Scientist: The target is the phenazine biosynthesis protein PhzF from Actinomycetes, possibly just one domain of it: MRRSLRFSQVDVFAPHAWMGNPVAVVHDADELDDVTLAALARWTNLSETTFLLRPTTEEADYRLRIFTPAGELPFAGHPTLGSAHAWLAAGGTVKGDSIVQECGIGLVPVKPACYSPQ

The starting binder is a nanobody, numbered sequentially along its chain: QVQLVESGGGLVQAGGSLRLSCVVSGSDLNGNIVGWYRQAPGKQRELVAAILTRGIELYVDSVKGRFTISKDNAKKTVYLQMNSLKPEDTADYFCNLQSIYRPSLNVWGQGTQVTVSS

The two are predicted to dock like this:
């Protein structure tokens, strides 16, 4: 009964090594409870840790929960970009013209230019 | 007081295997996230793998399928079985314990060096 999840660490814009701000993106995280999500965010000790989940509506490509070590955020731009990139790299298929993220503020379209390399 | 002692590092040829051990004293394994970081010289630390509550395993993309994390509650030991080792896996490997319920309980081991020669 061992389940394994994977995570990606995505560097979002870092003109200098000491200015890097990587985000950890945990894939297929639907079965993790809230206490575990918060503890993982503390464990990574990165600015943000995000969790990719199945969407609750057909309009979204995925659902995203975003945590800092201090708690959950309903939305943040940096983790949104990192999570969209990780989702595509893992084989995500966009339903429409752009990614639609479901998160704490509702449905958020993510423009292709925002998650493409360049 | 909680202490972590890593062992099992060493020099190995590419393609080879090593098993790291992290012995925990002063705490049980349950109720904690226990896992492994690594750090190569001149690089930022990188999350490798963790074992969560209910035995859920978390792996970074670069090691999934090659590394296996496990635990023995009776021996209070967490293992990292590293197979198909590559020179890129060369690093100091650190065990970490993070309490799920007590944010202030965050403990590191001293590290064990893994060197993979080509």
């Amino acid at each position: 009964m061992r389940r394994s999840l994977r995570f990606s660490q995505v560097d979002v814009f870092a003109p200098h090594a000491w200015m890097g701000n990587p985000v950890a993106v945990v894939h297929d995280a639907d079965e993790l409870d809230d206490v575990t999500l918060a503890a993982l965010a503390r464990w990574t000790n990165l600015s943000e840790t995000t969790f990719l989940l199945r969407p609750t509506t057909e309009e979204a490509d995925y659902r995203l929960r975003i945590f800092t070590p201090a708690g959950e955020l309903p939305f943040a731009g940096h983790p949104t970009l990192g999570s969209a990139h990780a989702w595509l790299a893992a084989g995500g298929t966009v339903k429409g013209d752009s990614i639609v993220q479901e998160c704490g503020i509702g449905l958020v379209p993510v423009k292709p230019a925002c998650y493409s390399p360049q | 007081q909680v202490q972590l002692v890593e062992s099992g590092g060493g020099l190995v040829q590419a393609g080879g295997s090593l098993r790291l051990s992290c012995v925990v004293s002063g705490s049980d394994l349950n109720g904690n996230i226990v896992g492994w970081y690594r750090q190569a010289p001149g690089k930022q630390r990188e999350l490798v793998a963790a074992i969560l509550t209910r035995g859920i395993e978390l792996y970074v993309d670069s090691v999934k399928g090659r590394f296996t994390i496990s635990k023995d509650n009776a021996k209070k030991t967490v293992y990292l079985q590293m197979n198909s080792l590559k020179p890129e896996d060369t690093a100091d490997y650190f065990c970490n314990l993070q309490s799920i319920y007590r944010p202030s309980l965050n403990v590191w081991g001293q590290g064990t060096q893994v060197t993979v020669s080509s």

Colleague: All the structures and binding changes here are computed predictions, with no measurement to confirm them.

Scientist: The first round is Y101D, in the binder's CDR3, where the tyrosine rests on target V35. Which binds more strongly, the variant or the starting design, our template?

Colleague: Neither; they are predicted to be equivalent. D101 finds no lasting contact, and the backbone hydrogen bond from binder S99 to target R42 disappears. Both interactions seem dispensable, and the template stays.

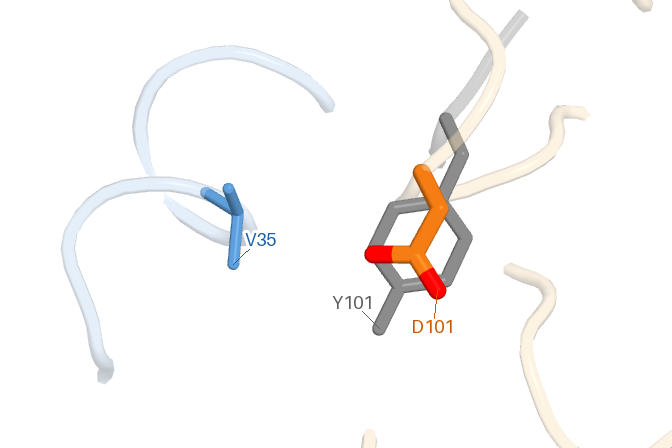
Y101D beside target V35, with the old side chain in gray, the new one in orange and target residues in blue. Only one of the repeated predictions is pictured each time, with dashes for its possible hydrogen bonds; some don't hold up in repeat predictions, and the text doesn't count them.

Scientist: Binder I33, in CDR1, packs against A39, L40 and W43 on a target helix. What does I33T do to the interaction?

Colleague: It loosens it in the predictions, so I33 stays. Threonine reaches only W43, and the binder also loses the S99 bond and Y101's contact with target V35. A smaller, more polar side chain probably covers this hydrophobic patch poorly.

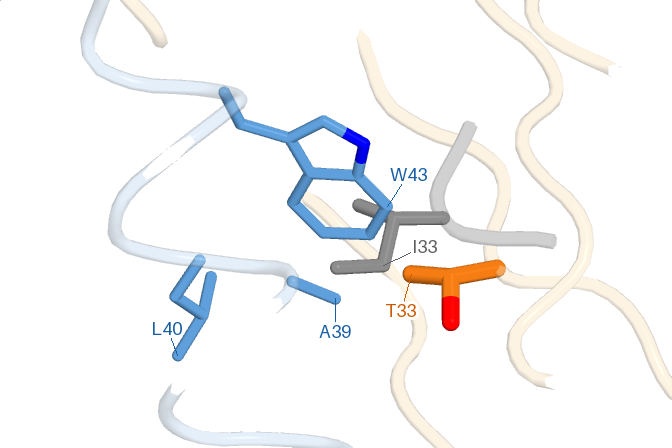
I33T with target A39, L40 and W43.

Scientist: In CDR2, binder Y59 lies against target S4 and makes backbone hydrogen bonds with target L5 and F7. Is the Y59L version a better binder?

Colleague: No, they are predicted to be on par, and the template is unchanged. Leucine gives up the S4 contact, and the S99 bond goes too, but the backbone pairing survives. That pairing apparently needs no aromatic ring.

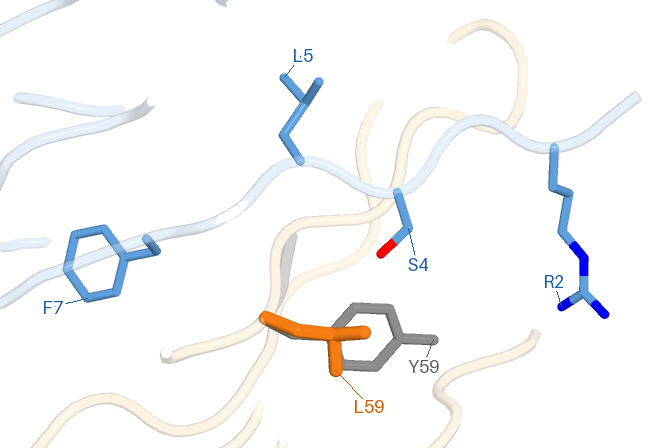
Y59L with target R2, S4, L5 and F7.

Scientist: Binder L52, also in CDR2, touches target L40. Does L52Y make the binder less effective?

Colleague: Yes, far less effective by prediction, so leucine remains. The variant has no reliable docked arrangement from which to read contacts. The larger ring may simply not fit against the helix.

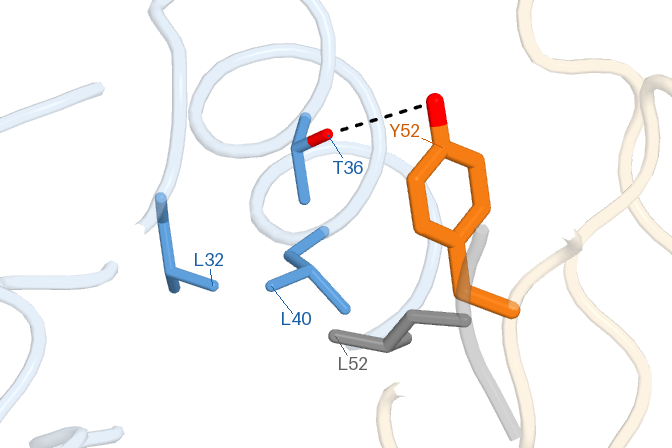
L52Y with target L32, T36 and L40.

Scientist: Back to binder Y59, with its S4 contact and backbone bonds to the target strand. Which way does affinity move with Y59R?

Colleague: Upward, in the predictions, and Y59R enters the template. Arginine keeps the same contacts with target S4, L5 and F7, while the S99 bond is again lost. The contacts don't explain the gain, though a long side chain with a polar tip may suit the spot beside a serine.

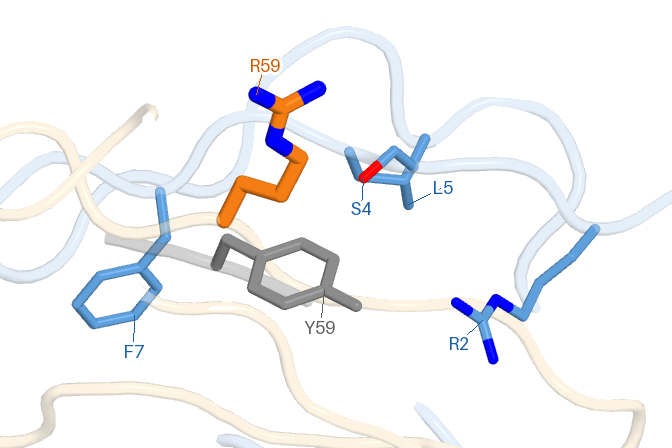
Y59R with target R2, S4, L5 and F7.

Scientist: Next door, binder L58 packs against target L5. What does L58Q do to affinity?

Colleague: It lowers predicted affinity sharply, and no dependable pose emerges. Glutamine presumably puts a polar amide against a hydrophobic surface that cannot satisfy its hydrogen bonds. The template keeps L58.

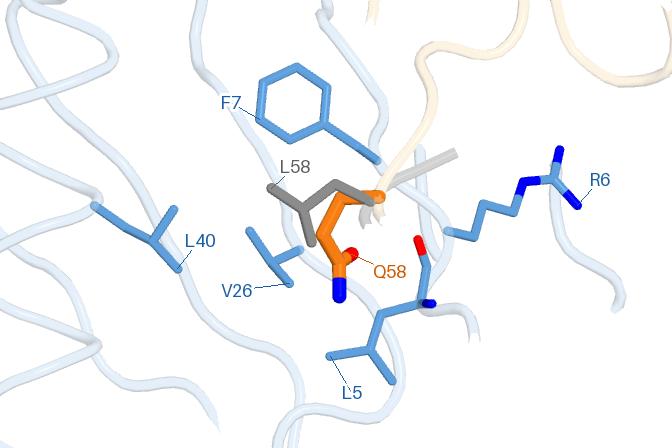
L58Q laid onto the earlier design's pose, with target L5, R6, F7, V26 and L40.

Scientist: Binder I56, in CDR2, also leans on target L5. How does I56L rank against the template?

Colleague: The template is predicted to bind much more strongly, and it stays. Leucine touches target R3 as well as L5, but binder L52 loses contact with target L32. Different branching may disturb the neighboring packing, though that is a thin explanation for so large a drop.

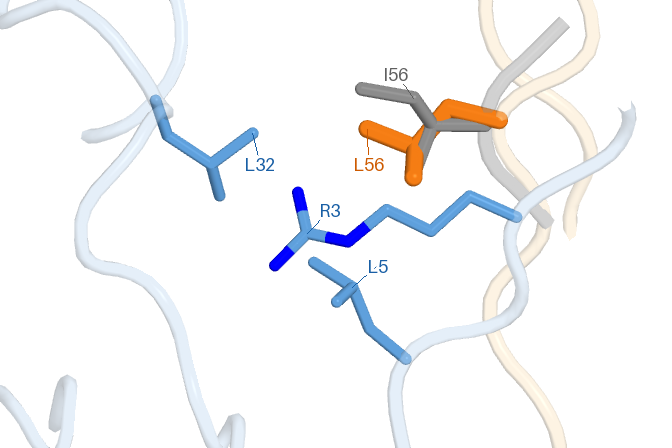
I56L with target R3, L5 and L32.

Scientist: Binder G55, in the same loop, only grazes target R2 and R3. What does G55D do to the interaction?

Colleague: It tightens the modelled interaction and joins the template. D55 makes a backbone hydrogen bond with target R3. Binder L58 now reaches target L40, and binder R59 lies against target R6 despite their like charges. A negative charge plausibly suits this arginine-rich stretch, although D55 forms no salt bridge.

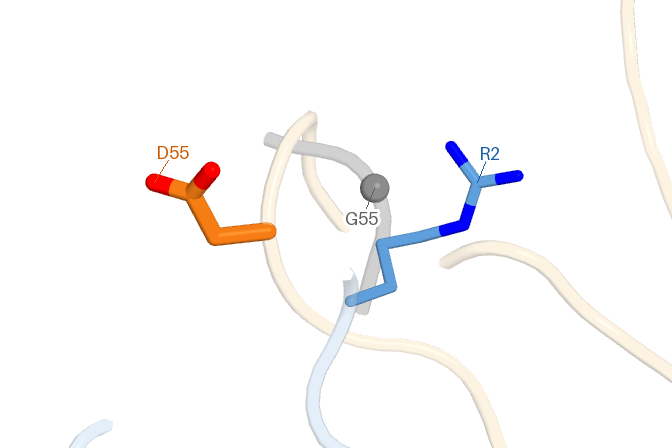
G55D with target R2.

Scientist: In CDR3, binder I100 currently packs against target V35. Does I100K give a better binder?

Colleague: Yes, it is predicted to be better, and it carries forward. Lysine lies along target V35, T36 and A39 and hydrogen-bonds to T36. Binder Q98 gains contact with target A39, L58 reaches target V26, and the S99 bond to R42 returns. Lysine's carbon chain likely supplies packing while its amine adds a polar contact that isoleucine's side chain cannot.

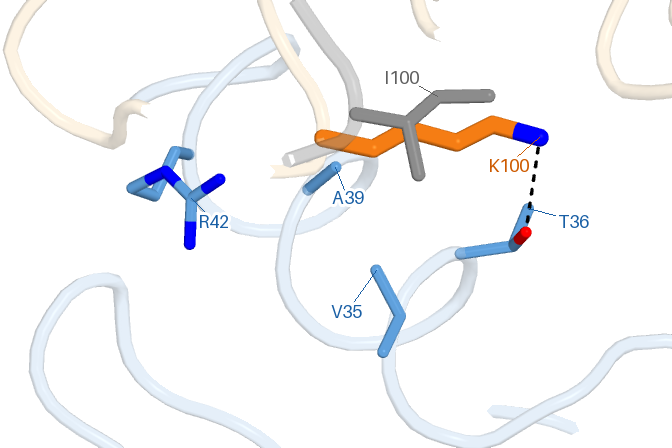
I100K with target V35, T36, A39 and R42.

Scientist: Binder E57, in CDR2, touches target R2 and S4, forms a salt bridge with R2, and pairs its backbone with R3 and L5. Is the binder less effective with E57F?

Colleague: No, it is predicted to be equally effective, so E57 stays. Phenylalanine keeps the backbone bonds and packs on R2, losing the salt bridge and the S4 contact. Binder I51 leaves R2, while D55 picks up target M1. Either the salt bridge adds little or the new packing makes up for it.

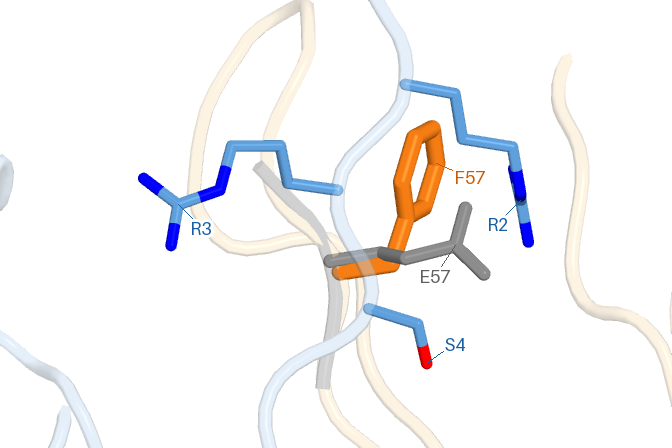
E57F with target R2, R3 and S4.

Scientist: Binder Q98, in CDR3, sits against target A39, R42 and W43. Where does affinity go with Q98V?

Colleague: Nowhere; predicted affinity stays put, as does the template. Valine drops A39 but still meets R42 and W43. That suggests modest packing is enough here, with no need for the amide.

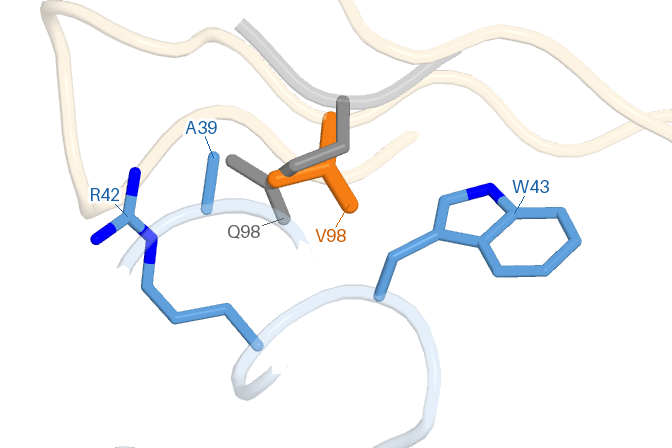
Q98V with target A39, R42 and W43.

Scientist: Binder N96, at the base of CDR3, both packs against target W43 and hydrogen-bonds to it. What is the effect of N96T on affinity?

Colleague: It raises predicted affinity, and the template takes T96. Threonine keeps both interactions, although binder Y37 loses its hydrogen bond to the W43 backbone. The contacts offer no clear reason. Perhaps the compact, branched side chain fits the tryptophan more neatly.

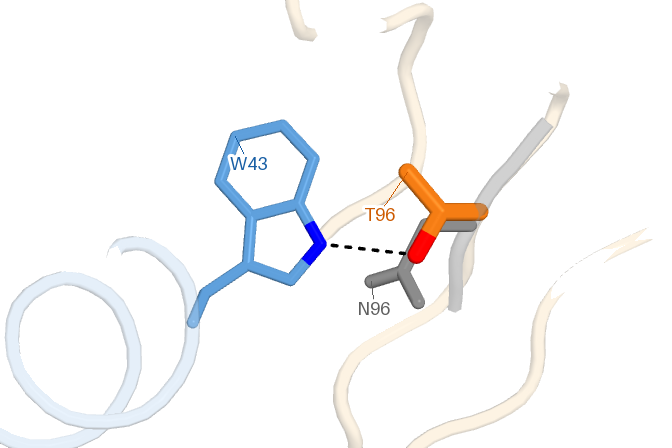
N96T with target W43.

Scientist: Binder I56 now touches target L5, E31 and L32. Which binds more strongly, I56V or the template?

Colleague: Neither; the predictions put them level, and I56 remains. Valine keeps the same partners, so isoleucine's extra carbon seems unnecessary. A hydrogen bond that the template now has between binder R59 and target S4 disappears without apparent cost.

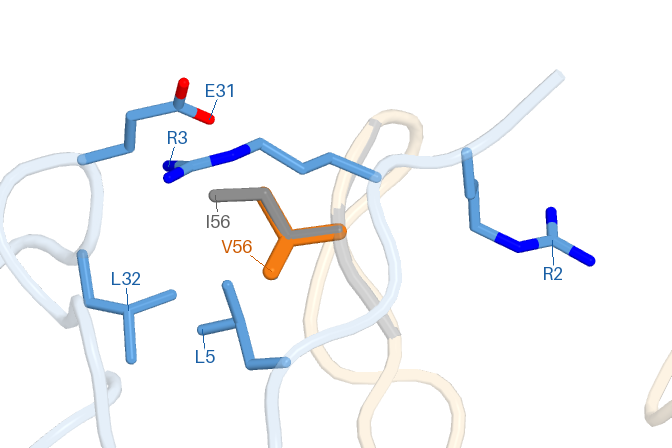
I56V with target R2, R3, L5, E31 and L32.

Scientist: Binder G35, in CDR1, makes only glancing contact with target W43. What does G35S do to the interaction?

Colleague: It loosens the predicted interaction greatly, so glycine stays. Serine does pack against W43 and hydrogen-bond to it, while binder Q98 loses target A39. I infer that glycine leaves room for the tryptophan, and that even a small side chain crowds it. An added hydrogen bond need not be a gain.

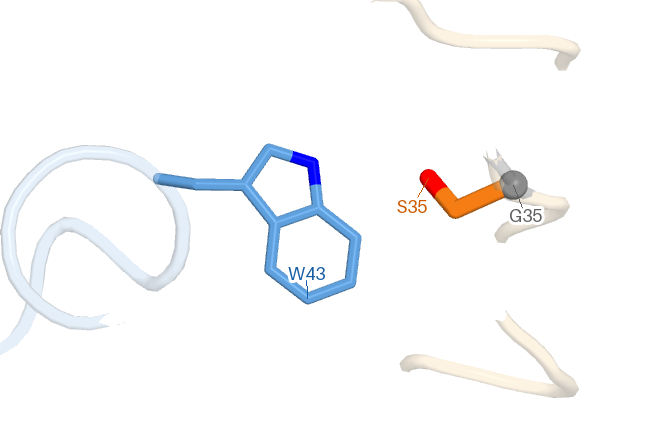
G35S with target W43.

Scientist: Binder R59 hydrogen-bonds to target S4, lies against R6, and pairs its backbone with L5 and F7. Does R59M make a better binder?

Colleague: No, a poorer one by prediction, and R59 is retained. Methionine keeps only the backbone bonds, and binder V60 loses target F7. Since arginine also outranks tyrosine, which matches leucine, its combination of reach and polarity seems useful. The S4 bond alone is unlikely to explain this, because I56V loses it harmlessly.

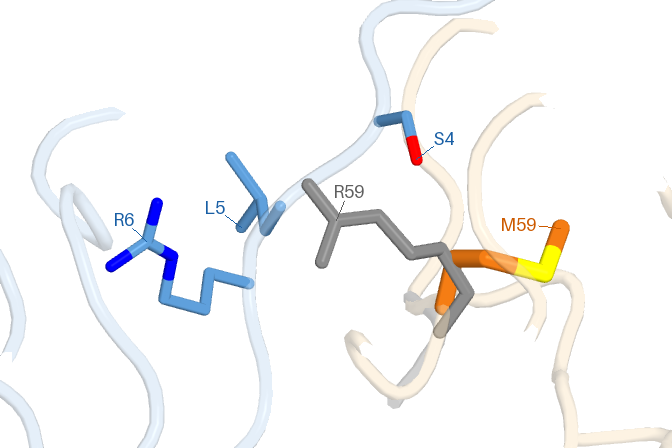
R59M with target S4, L5 and R6.

Scientist: The next round tries I56L on the current template, where binder I56 contacts target L5, E31 and L32. Does it make the binder less effective?

Colleague: No, this time it is predicted to be equally effective, and the template stands. Leucine keeps those partners and adds target R3, while binder I69 loses a backbone hydrogen bond to target R2. Since the earlier attempt, the template has gained G55D+I100K+N96T. Neighboring D55 might help the loop accommodate leucine, but no variant isolates that effect.

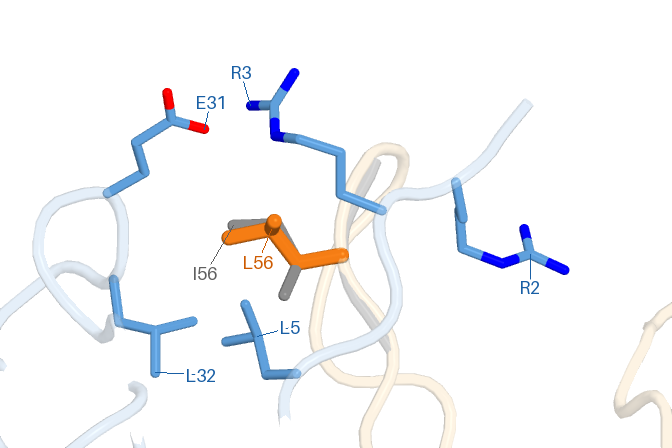
I56L with target R2, R3, L5, E31 and L32.

Scientist: Binder D55 has its backbone hydrogen bond to target R3. In which direction does D55R move affinity?

Colleague: Downward, in the predictions, so D55 stays. The backbone bond persists, but binder R59, T96 and K100 lose their hydrogen bonds to target S4, W43 and T36, respectively. A positive charge near target R2 and R3 probably unsettles the fit, consistent with aspartate outranking both glycine and arginine.

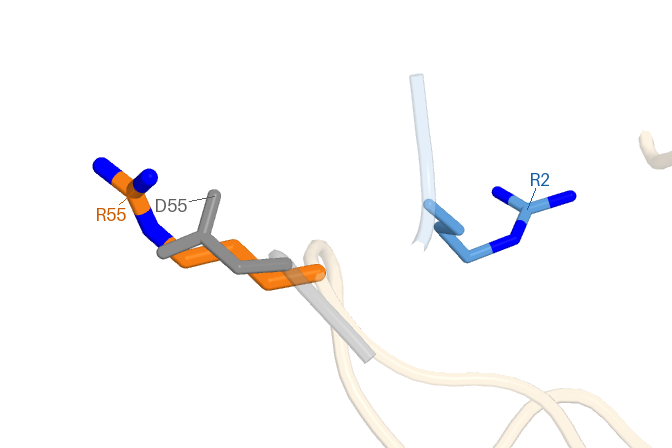
D55R with target R2.

Scientist: Binder L58 now packs against target L5, F7 and V26. What does L58S do to affinity?

Colleague: Predicted affinity falls steeply, and the variant cannot be placed on the target with confidence. Serine would leave that hydrophobic cluster unfilled. With glutamine also faring badly, the position appears to need a sizable nonpolar side chain, and L58 stays.

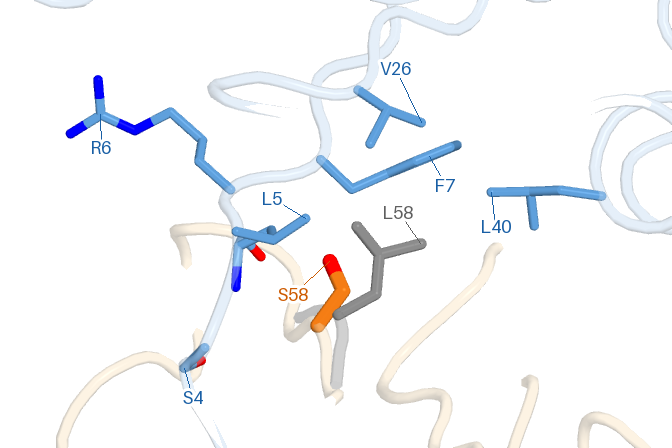
L58S laid onto the earlier design's pose, with target S4, L5, R6, F7, V26 and L40.

Scientist: Binder L97, in CDR3, hardly reaches target W43. How does L97N rank against the template?

Colleague: The template is predicted to bind more strongly and is kept. Asparagine makes no stable target contact. Binder K100 gains a backbone hydrogen bond to target R42, but V60 loses target F7 and Q98 loses target A39. The effect looks indirect, so leucine may help support the binder's own loop.

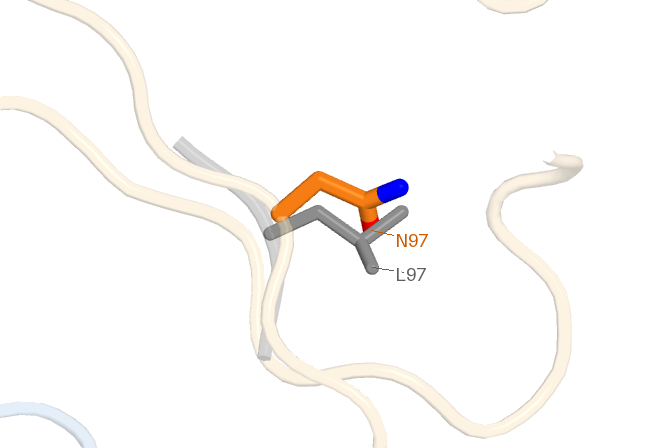
L97N, with no target residue close enough to be drawn.

Scientist: Which design comes out best overall?

Colleague: The one carrying G55D+Y59R+N96T+I100K. It is predicted to bind far better than the starting design, with a confidently modelled interface. Its sequence is: QVQLVESGGGLVQAGGSLRLSCVVSGSDLNGNIVGWYRQAPGKQRELVAAILTRDIELRVDSVKGRFTISKDNAKKTVYLQMNSLKPEDTADYFCTLQSKYRPSLNVWGQGTQVTVSS

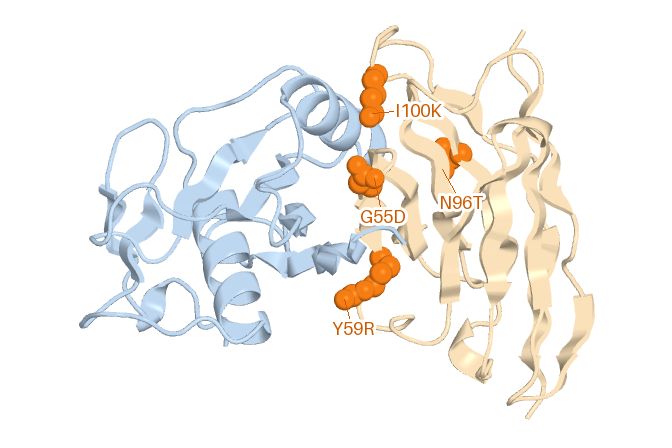
The whole final complex, with the target in pale blue, the binder in pale orange and the side chains that differ from the start as orange spheres.

Scientist: So what does this target want from a binder?

Colleague: The predictions favor a binder that holds both the target's N-terminal strand and the helix bearing W43. Along the strand, binder positions 55, 57 and 59 pair their backbones with target R3, L5 and F7. Aspartate is preferred at 55 and arginine at 59, while 57 accepts glutamate or phenylalanine. Binder L58 supplies hydrophobic packing against target L5, F7 and V26, and L52 against L32 and L40. Position 56 takes isoleucine or valine, with leucine tolerated only in the later template.

On the helix, the predictions favor hydrophobic I33 over target A39, L40 and W43, glycine at 35 to leave space, threonine at 96 beside W43, and lysine at 100 reaching target T36. Binder positions 98 and 101 look more forgiving.

The changes to avoid, as modelled, are polar residues at binder 58, a bulky ring at 52, and even a side chain as small as serine at 35. Smaller but clear predicted losses come from threonine at 33, positive charge at 55, methionine in place of R59, and asparagine in place of the seemingly idle L97.